# Tuning a minibinder against a Clostridium HEPN-like nuclease

The target is a Clostridium HEPN-like nuclease of the MAE_28990/MAE_18760 family, possibly just one domain of it. The site is a mostly helical surface where hydrophobic patches lie among many charged side chains, and a 72-residue minibinder lays two helices across it. All structures and binding effects here come from computational prediction, not from experiments.

Target sequence: MSSNQIKELKDYLNEEIEWRIAELGIIKANTTIKNLSERRKEVIIKYSVMAIYSLFEGFVVKSFQEYINQINKKKIKRKELNIKLITYHIDSKYKLNDKRSNRSSKESFVTELNNFFCKEEIELGRKIETQSNVNMKVLNNLLYSFNLESIENSDLEGKLNKLLMFRNSLAHGETSLRVDSELIQIFTDTVVRLMDLINDKIIEGIISEKYLA

Starting binder: MTPSEEYMEIWLEFREKLNRLTEEAIEKVEGMSPEERKEPLKDYVDKAEEIREEYMEKVRELDERVREEAES

Here is the predicted structure of the unmutated complex.
């Protein structure tokens, strides 16, 4: 991979992080709004939880999609590609657990697998599976699938789990959920830290050519 | 300057430093074998963590100031 391609990926990730950081900064600042009723502040703060998570999940999807895009531009031969990326591609494309139960799906899978192995070059699919619930386990499974180093941080994992718990409670209409400005600061700082770490893992991976066998 | 603008300014300063470090690492490792890259990449990671710690401290200070102003 050329230095220009790596810089293109870096610039893309910088742009995607930058506007998300701007949004998160506004969310943090909203905890200081004066002369609003306590009810209005409470509503603003509660729905900030959903925005924080959406900014994070969006970055996870966009960052891995661009990583795949840059790998595909390299036109790497199938034999030279790391088996973890091939495994992820095949599993994502065919949903092997769900589709093997009927004959038509099995015949389609076998046909596609044969076509895959007959080709010298492969184009990886850009579908990123987040389950709409990106916790640290989901994130580390994605990193593993691309042969990237995991993020091992129990403090961040706990904070991300709490963010998801609050997001899920709000989605179910829970009205007793208590969120204050300190918690919003924790959630935004957690998301910023995780986006930065994901950026680092992807950049370290492309520099180290972790996509190769 | 608004708090949201201050958060962005702190972030941009951090990203400028990290971008320079990253571009230096990219050029330094060009043409190296995987084994040869280990030490330069470790150096890059260590320096990136120093820059990141400086950033996190600035954010912590701004968070505290924002909270104090909200209480006044």
């Amino acid at each position: 991979m050329s230095s220009n391609q790596i810089k293109e990926l870096k610039d893309y990730l910088n742009e995607e992080i930058e506007w998300r950081i701007a949004e998160l900064g506004i969310i943090k600042a909203n905890t200081t709004i004066k002369n609003l009723s306590e009810r209005r502040k409470e509503v603003i703060i509660k729905y900030s939880v959903m925005a924080i998570y959406s900014l994070f999940e969006g970055f996870v999807v966009k960052s891995f999609q661009e990583y795949i895009n840059q790998i595909n531009k390299k036109k790497i031969k199938r034999k030279e590609l790391n088996i973890k990326l091939i495994t992820y591609h095949i599993d994502s494309k065919y949903k092997l657990n769900d589709k093997r139960s009927n004959r038509s799906s099995k015949e389609s899978f076998v046909t596609e697998l044969n076509n895959f192995f007959c080709k010298e070059e492969i184009e990886l699919g850009r579908k990123i599976e987040t389950q709409s619930n990106v916790n640290m386990k989901v994130l580390n499974n994605l990193l593993y699938s691309f042969n990237l180093e995991s993020i091992e941080n129990s403090d961040l994992e706990g904070k991300l789990n709490k963010l998801l718990m609050f997001r899920n409670s709000l989605a179910h209409g829970e009205t007793s959920l208590r969120v204050d400005s300190e918690l919003i600061q924790i959630f935004t700082d957690t998301v910023v830290r995780l986006m930065d770490l994901i950026n680092d893992k992807i950049i370290e991976g492309i520099i180290s050519e972790k996509y190769l066998a | 300057m608004t708090p949201s603008e201050e958060y962005m300014e702190i972030w941009l300063e951090f990203r400028e430093k990290l971008n320079r470090l990253t571009e230096e690492a990219i050029e330094k490792v060009e043409g190296m074998s995987p084994e040869e890259r280990k030490e330069p990449l470790k150096d890059y990671v260590d320096k990136a963590e120093e820059i990141r710690e400086e950033y996190m401290e600035k954010v912590r200070e701004l968070d505290e100031r924002v909270r104090e102003e909200a209480e006044s």

A script chooses the changes. Each variant is compared with the parent, the best design up to that point.

## L41R

Binder L41, in the second helix, rests against target I207. Swapping it for arginine is predicted to be neutral, so the parent stays. R41 forms salt bridges with target E149 and E204, while binder N19, T22 and E23 lose contacts with target N14 and K10. The gains and losses may cancel.

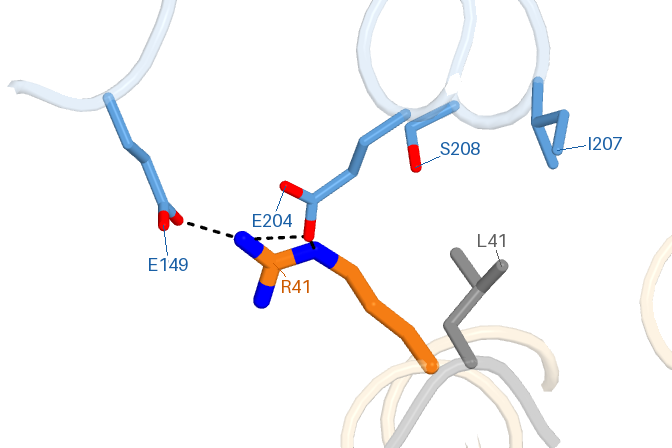
L41R beside target E149, E204, I207 and S208, with the old side chain gray, the new one orange and target residues blue. The close-ups each come from a single predicted structure, whose polar contacts are dashed; the discussion ignores those that don't recur across predictions.

## N19S

In the binder's first helix, N19 hydrogen-bonds to target N14. With serine here, computed binding holds steady and the parent is kept. S19 bonds to target K10 instead, apparently an even trade.

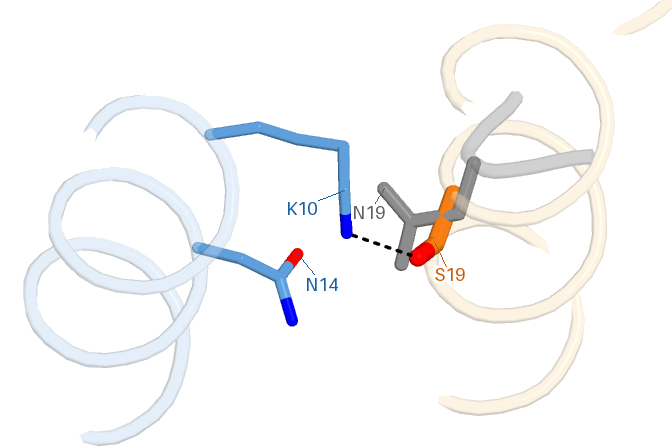
N19S with target K10 and N14.

## N19D

Now the same asparagine, the partner of target N14, becomes aspartate. Predicted affinity increases greatly, and this variant becomes the parent.

D19 keeps the hydrogen bond and adds a salt bridge to target K10. Aspartate has nearly the shape of asparagine, so it probably adds a complementary charge without spoiling the fit. At the far end of the interface, binder E69 and A70 gain contacts with target T32 and T31, respectively.

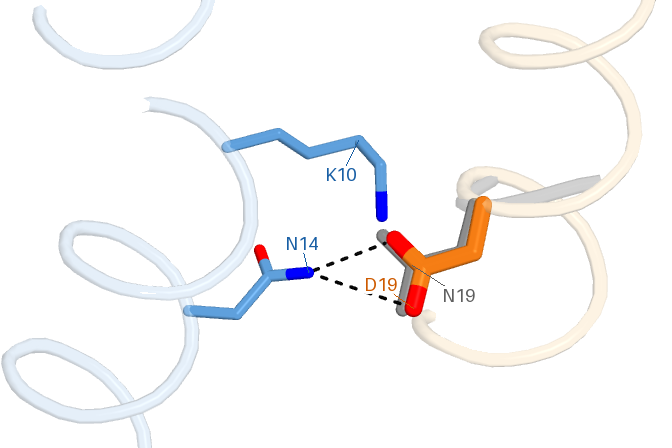
N19D with target K10 and N14.

## V66N

Binder V66, late in the second helix, only grazes target K28, T31, T32, S181 and Q185. Asparagine is predicted to weaken binding sharply and is rejected.

N66 just brushes target T32, the newly gained contacts of binder E69 and A70 disappear, and so does the D19 salt bridge. A polar side chain with little taste for helices may unsettle this end of the binder.

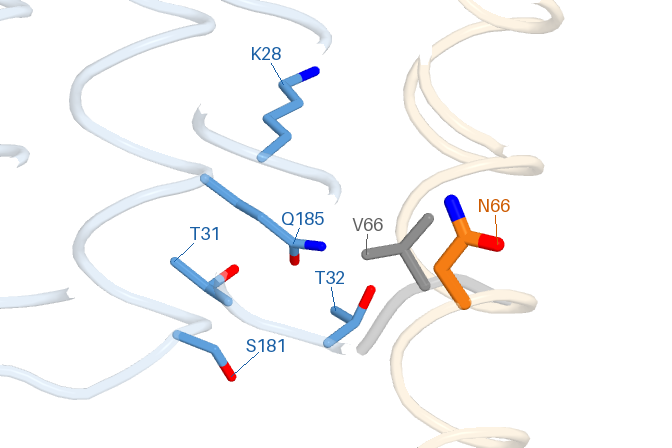
V66N among target K28, T31, T32, S181 and Q185.

## E23Q/D63Q

Binder E23, in the first helix, forms a salt bridge with target K10. Binder D63, in the second, pairs with target K28, lies against Q185 with a backbone hydrogen bond, and sits near the similarly charged D189. Computed binding goes down when both become glutamine, so the parent stands.

The binder docks differently, with Q23 against target I83 and Q63 lacking a consistent partner. Removing both charges may loosen the original placement, but their effects cannot be separated.

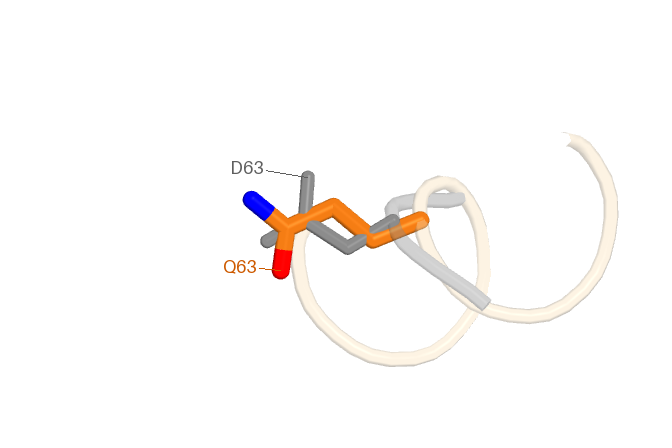
D63Q, with the old binder laid onto the new pose and no target residue near enough to draw.

## A70G

Near the end of the binder's second helix, A70 nestles against target T31 and T32. Glycine is predicted to be deleterious and is not kept.

G70 hardly reaches target T32, which gains a contact with binder V66 but loses one with E69. The alanine methyl probably both fills space and steadies the helix.

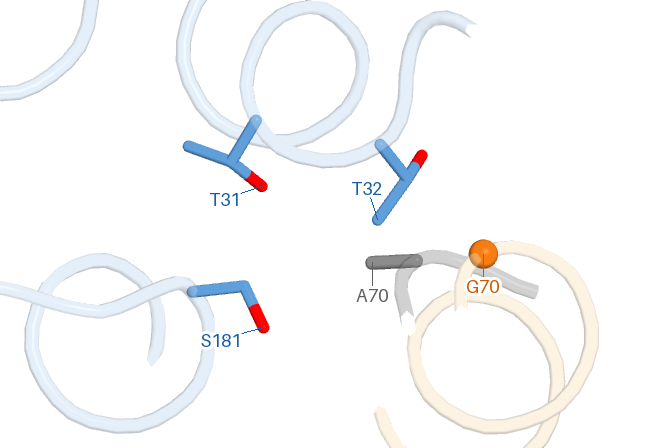
A70G with target T31, T32 and S181.

## D63E/A70Q

This variant lengthens binder D63, the partner of target K28 and Q185, and binder A70, the neighbor of target T31 and T32. Predicted affinity decreases steeply, leaving the parent in place.

The binder shifts to another pose in which neither new residue reliably meets the target. Extra bulk may prevent the helix from seating, though this pair alone cannot show which change matters.

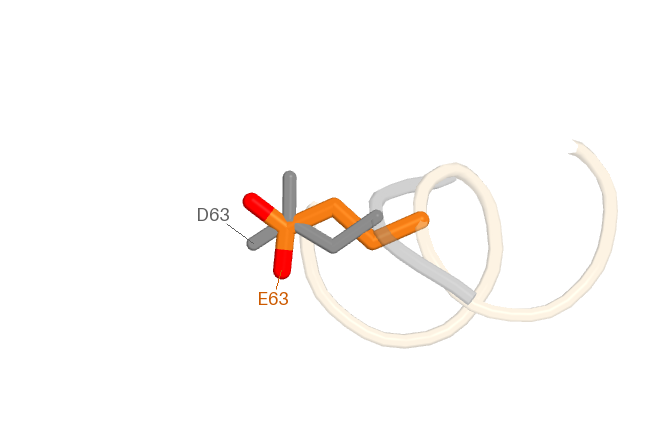
D63E, with the old binder overlaid on the new pose and no target residue close enough to show.

## M8L

Binder M8, early in the first helix, lies across target E18, I21 and A22. Leucine leaves computed binding essentially unchanged, and the parent keeps methionine. L8 retains only the A22 contact, suggesting that methionine's full reach is dispensable.

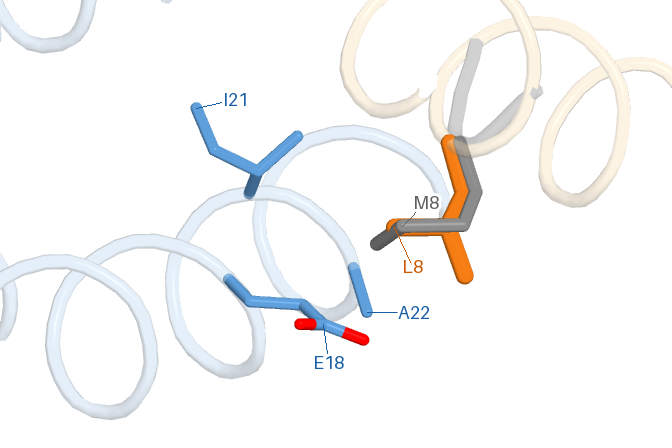
M8L beside target E18, I21 and A22.

## D63N

Here binder D63 changes alone, from an acid that touches target Q185 and sits between K28 and D189 to its uncharged amide. The change is predicted to be neutral and is not adopted.

N63 keeps the Q185 contacts and hydrogen-bonds to D189. Turning a repulsion into a hydrogen bond plausibly pays for the lost K28 salt bridge.

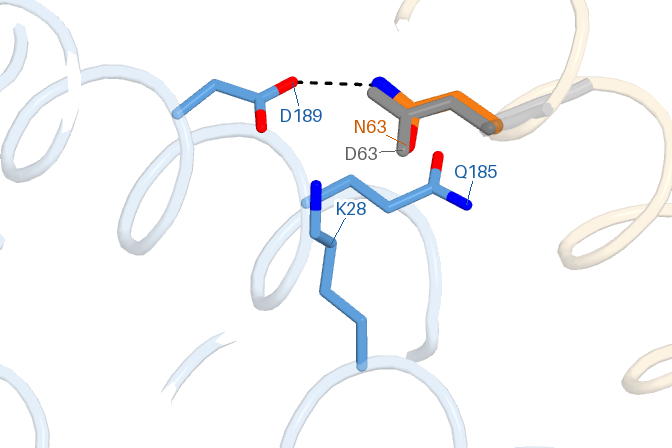
D63N with target K28, Q185 and D189.

## A70L

Leucine replaces binder A70, whose methyl touches target T31 and T32. This is predicted to weaken binding substantially, so alanine stays.

L70 touches T32 but not T31. Binder E69 also loses target T32, although binder R67 reaches target Q185. The larger side chain seems to prop the helix end away from the threonines.

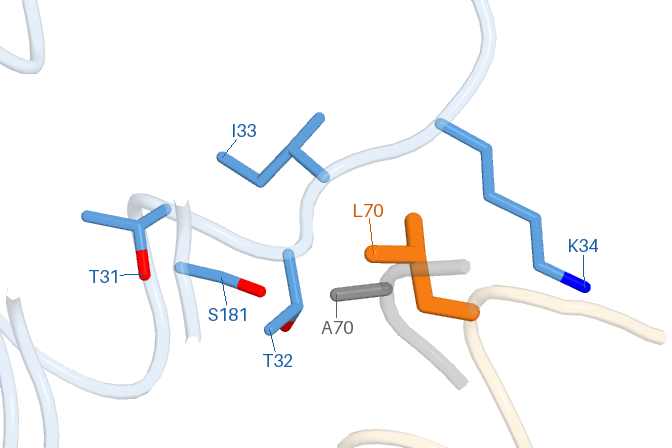
A70L with target T31, T32, I33, K34 and S181.

## I26K/L41V

Binder I26, in the first helix, sits against target S3, I6 and I207, and binder L41 meets I207 from the second. With lysine and valine in their places, computed binding falls a long way, and the variant is dropped.

Neither new residue holds a contact, and binder Y7, R15 and D19 lose interactions too. A charge in this hydrophobic patch is a likely problem, especially as position 41 tolerated arginine, but the shorter valine could also contribute.

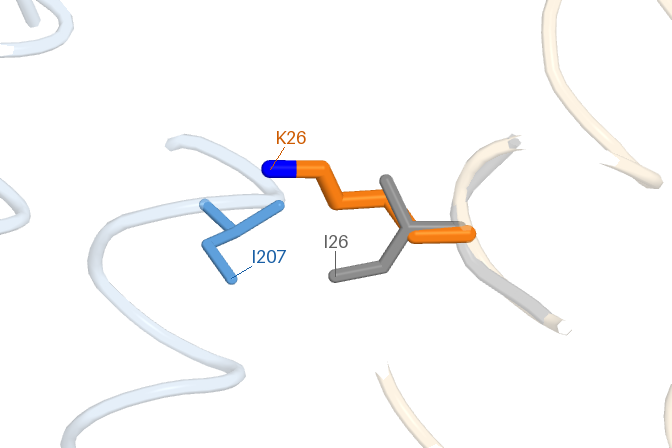
I26K near target I207, with the old binder laid onto the new pose.

## A70M

Methionine, long but flexible, takes the place of binder A70 beside target T31 and T32. Predicted affinity decreases markedly, and the parent is retained.

M70 reaches target T32 and S181, but the T31 contact is lost, as is binder E69's contact with T32. Together with glycine and leucine, this points to a space that suits a methyl group.

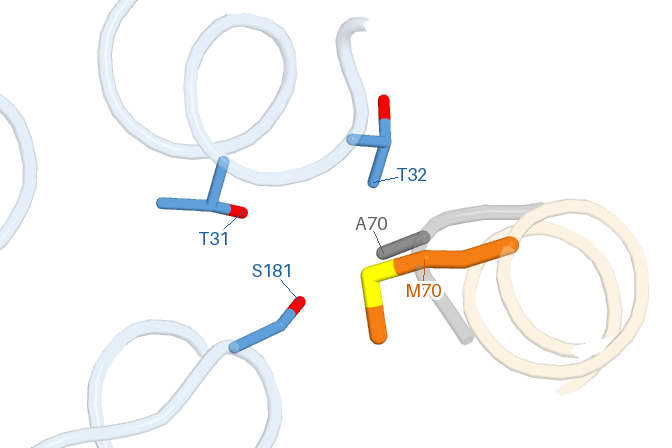
A70M with target T31, T32 and S181.

## D19Y/R37F

Binder D19 engages target K10 and N14, while binder R37, early in the second helix, forms a salt bridge with target E209. Making both aromatic is predicted to be strongly deleterious, so neither change survives.

The model cannot place this binder with confidence, leaving no new contacts to interpret. Losing both charged partners is a plausible cause, as is the added bulk.

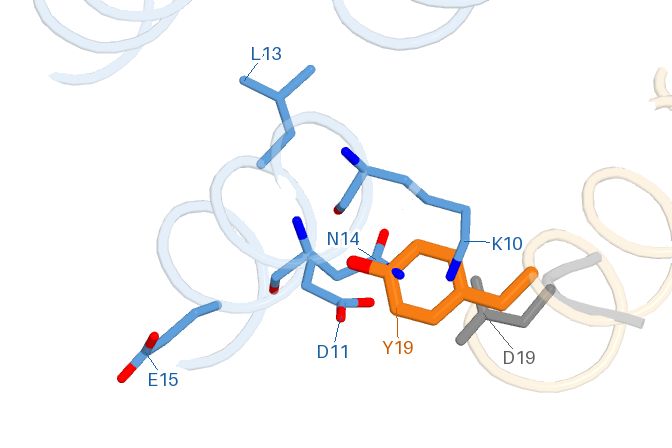
D19Y, with the variant laid onto the earlier design's pose near target K10, D11, L13, N14 and E15.

## Y7F/F14L

In the binder's first helix, Y7 leans on target G25 and K28, and F14 on target D196. Computed binding drops sharply for this pair, and the parent remains.

F7 keeps its neighbors and adds target I21, whereas L14 scarcely reaches D196. Binder R52 loses its D196 salt bridge, and the E69 and A70 contacts with the target threonines go too, despite gains elsewhere. Losing the ring at position 14 may be responsible, but the missing tyrosine hydroxyl cannot be excluded.

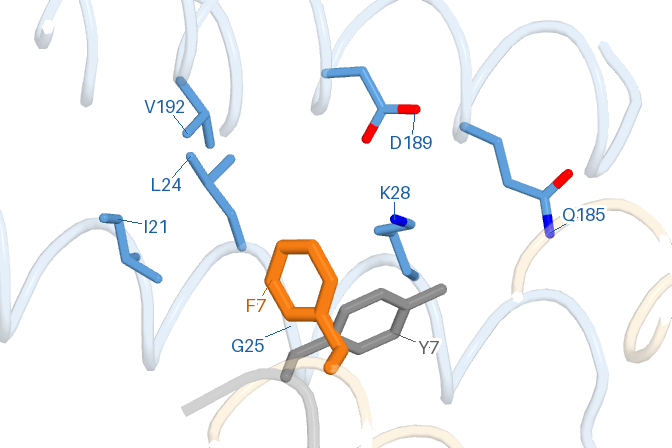
Y7F among target I21, L24, G25, K28, Q185, D189 and V192.

## S4A/L18K

Both positions lie in the binder's first helix, where S4 touches target I26 and L18 makes only glancing contact with target D196. The pair is predicted to strengthen binding and joins N19D in the new parent.

A4 still touches target I26, while K18 forms salt bridges with target D196 and D200. Binder R52 and M56 gain contacts with target L197 and D189, respectively, and binder E23 loses its salt bridge. A lysine facing an acidic patch is the likelier explanation, although helix-friendly alanine may help and neither is tested alone.

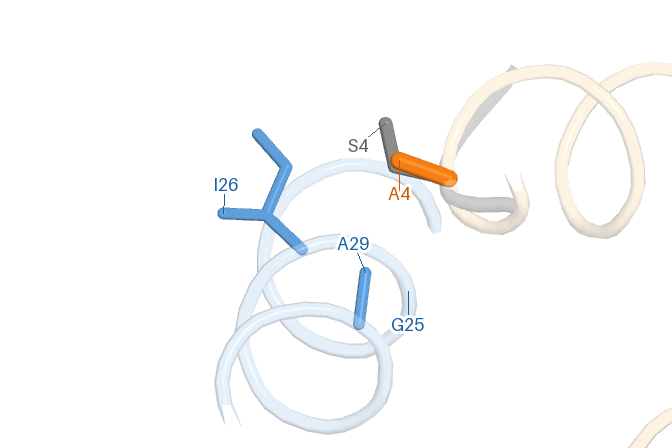
S4A beside target G25, I26 and A29.

## D63E/S72N

Binder D63 contacts target K28 and Q185, and the binder's terminal S72 makes a backbone hydrogen bond with target K34. Predicted affinity is about the same with both replaced, so the parent stays.

E63 keeps the K28 salt bridge and N72 the K34 bond, though binder E69 loses its contacts. Since glutamate fits here, A70Q looks the likelier source of trouble in D63E/A70Q, with the caveat that the parents differ.

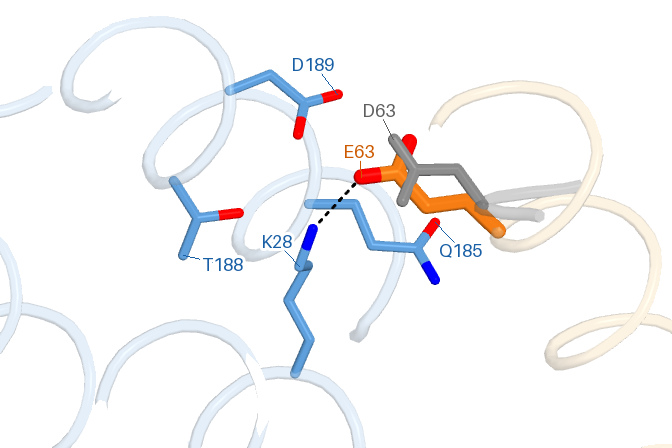
D63E with target K28, Q185, T188 and D189.

## T22S/I26M

In the first helix, binder T22 rests on target K10, and binder I26 on target S3, I6 and I207. The changes are predicted to be neutral together and are not carried forward.

S22 hydrogen-bonds to K10, and M26 spreads over target I6, I203, I206 and I207. Binder D19 loses its K10 salt bridge, so the new contacts may merely compensate.

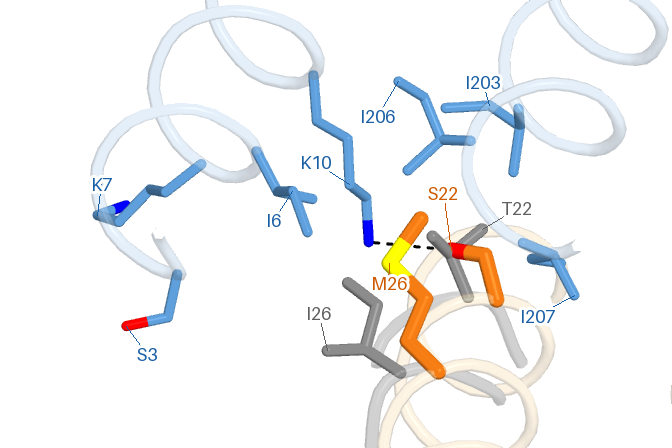
I26M and T22S with target S3, I6, K7, K10, I203, I206 and I207.

## The resulting design

The best design is S4A/L18K/N19D. It has a confidently modelled interface and is predicted to bind far more strongly than the starting binder.

Final binder: MTPAEEYMEIWLEFREKKDRLTEEAIEKVEGMSPEERKEPLKDYVDKAEEIREEYMEKVRELDERVREEAES

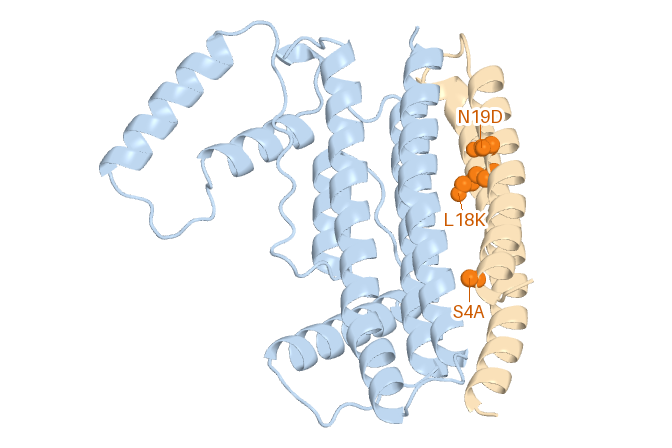
The whole final complex, with the target pale blue, the binder pale orange and side chains that differ from the start as orange spheres.

## What this target wants

The predictions favor complementary charges along the binder's first helix. The clearest case is aspartate at 19, facing target K10 and N14. Lysine at 18, facing target D196 and D200, also appears useful. Binder R37, E49, R52 and E53 supply further salt bridges, though none is tested alone.

Nonpolar contacts fill out the interface: binder M8 and W11 around target I21, and a hydrophobic residue at 26 against target I6 and I207. The aromatics Y7 and F14 are best kept, since changing them together lowers computed binding. Near target T31 and T32, the predictions favor valine at binder 66 and alanine at 70.

There is more freedom at binder 8, which accepts leucine, at 41, which accepts arginine, and at 63, which accepts asparagine or, alongside S72N, glutamate. The changes to avoid are glycine or bulky residues at 70, asparagine at 66 and, on evidence from paired changes only, lysine at 26 or aromatics at 19 and 37.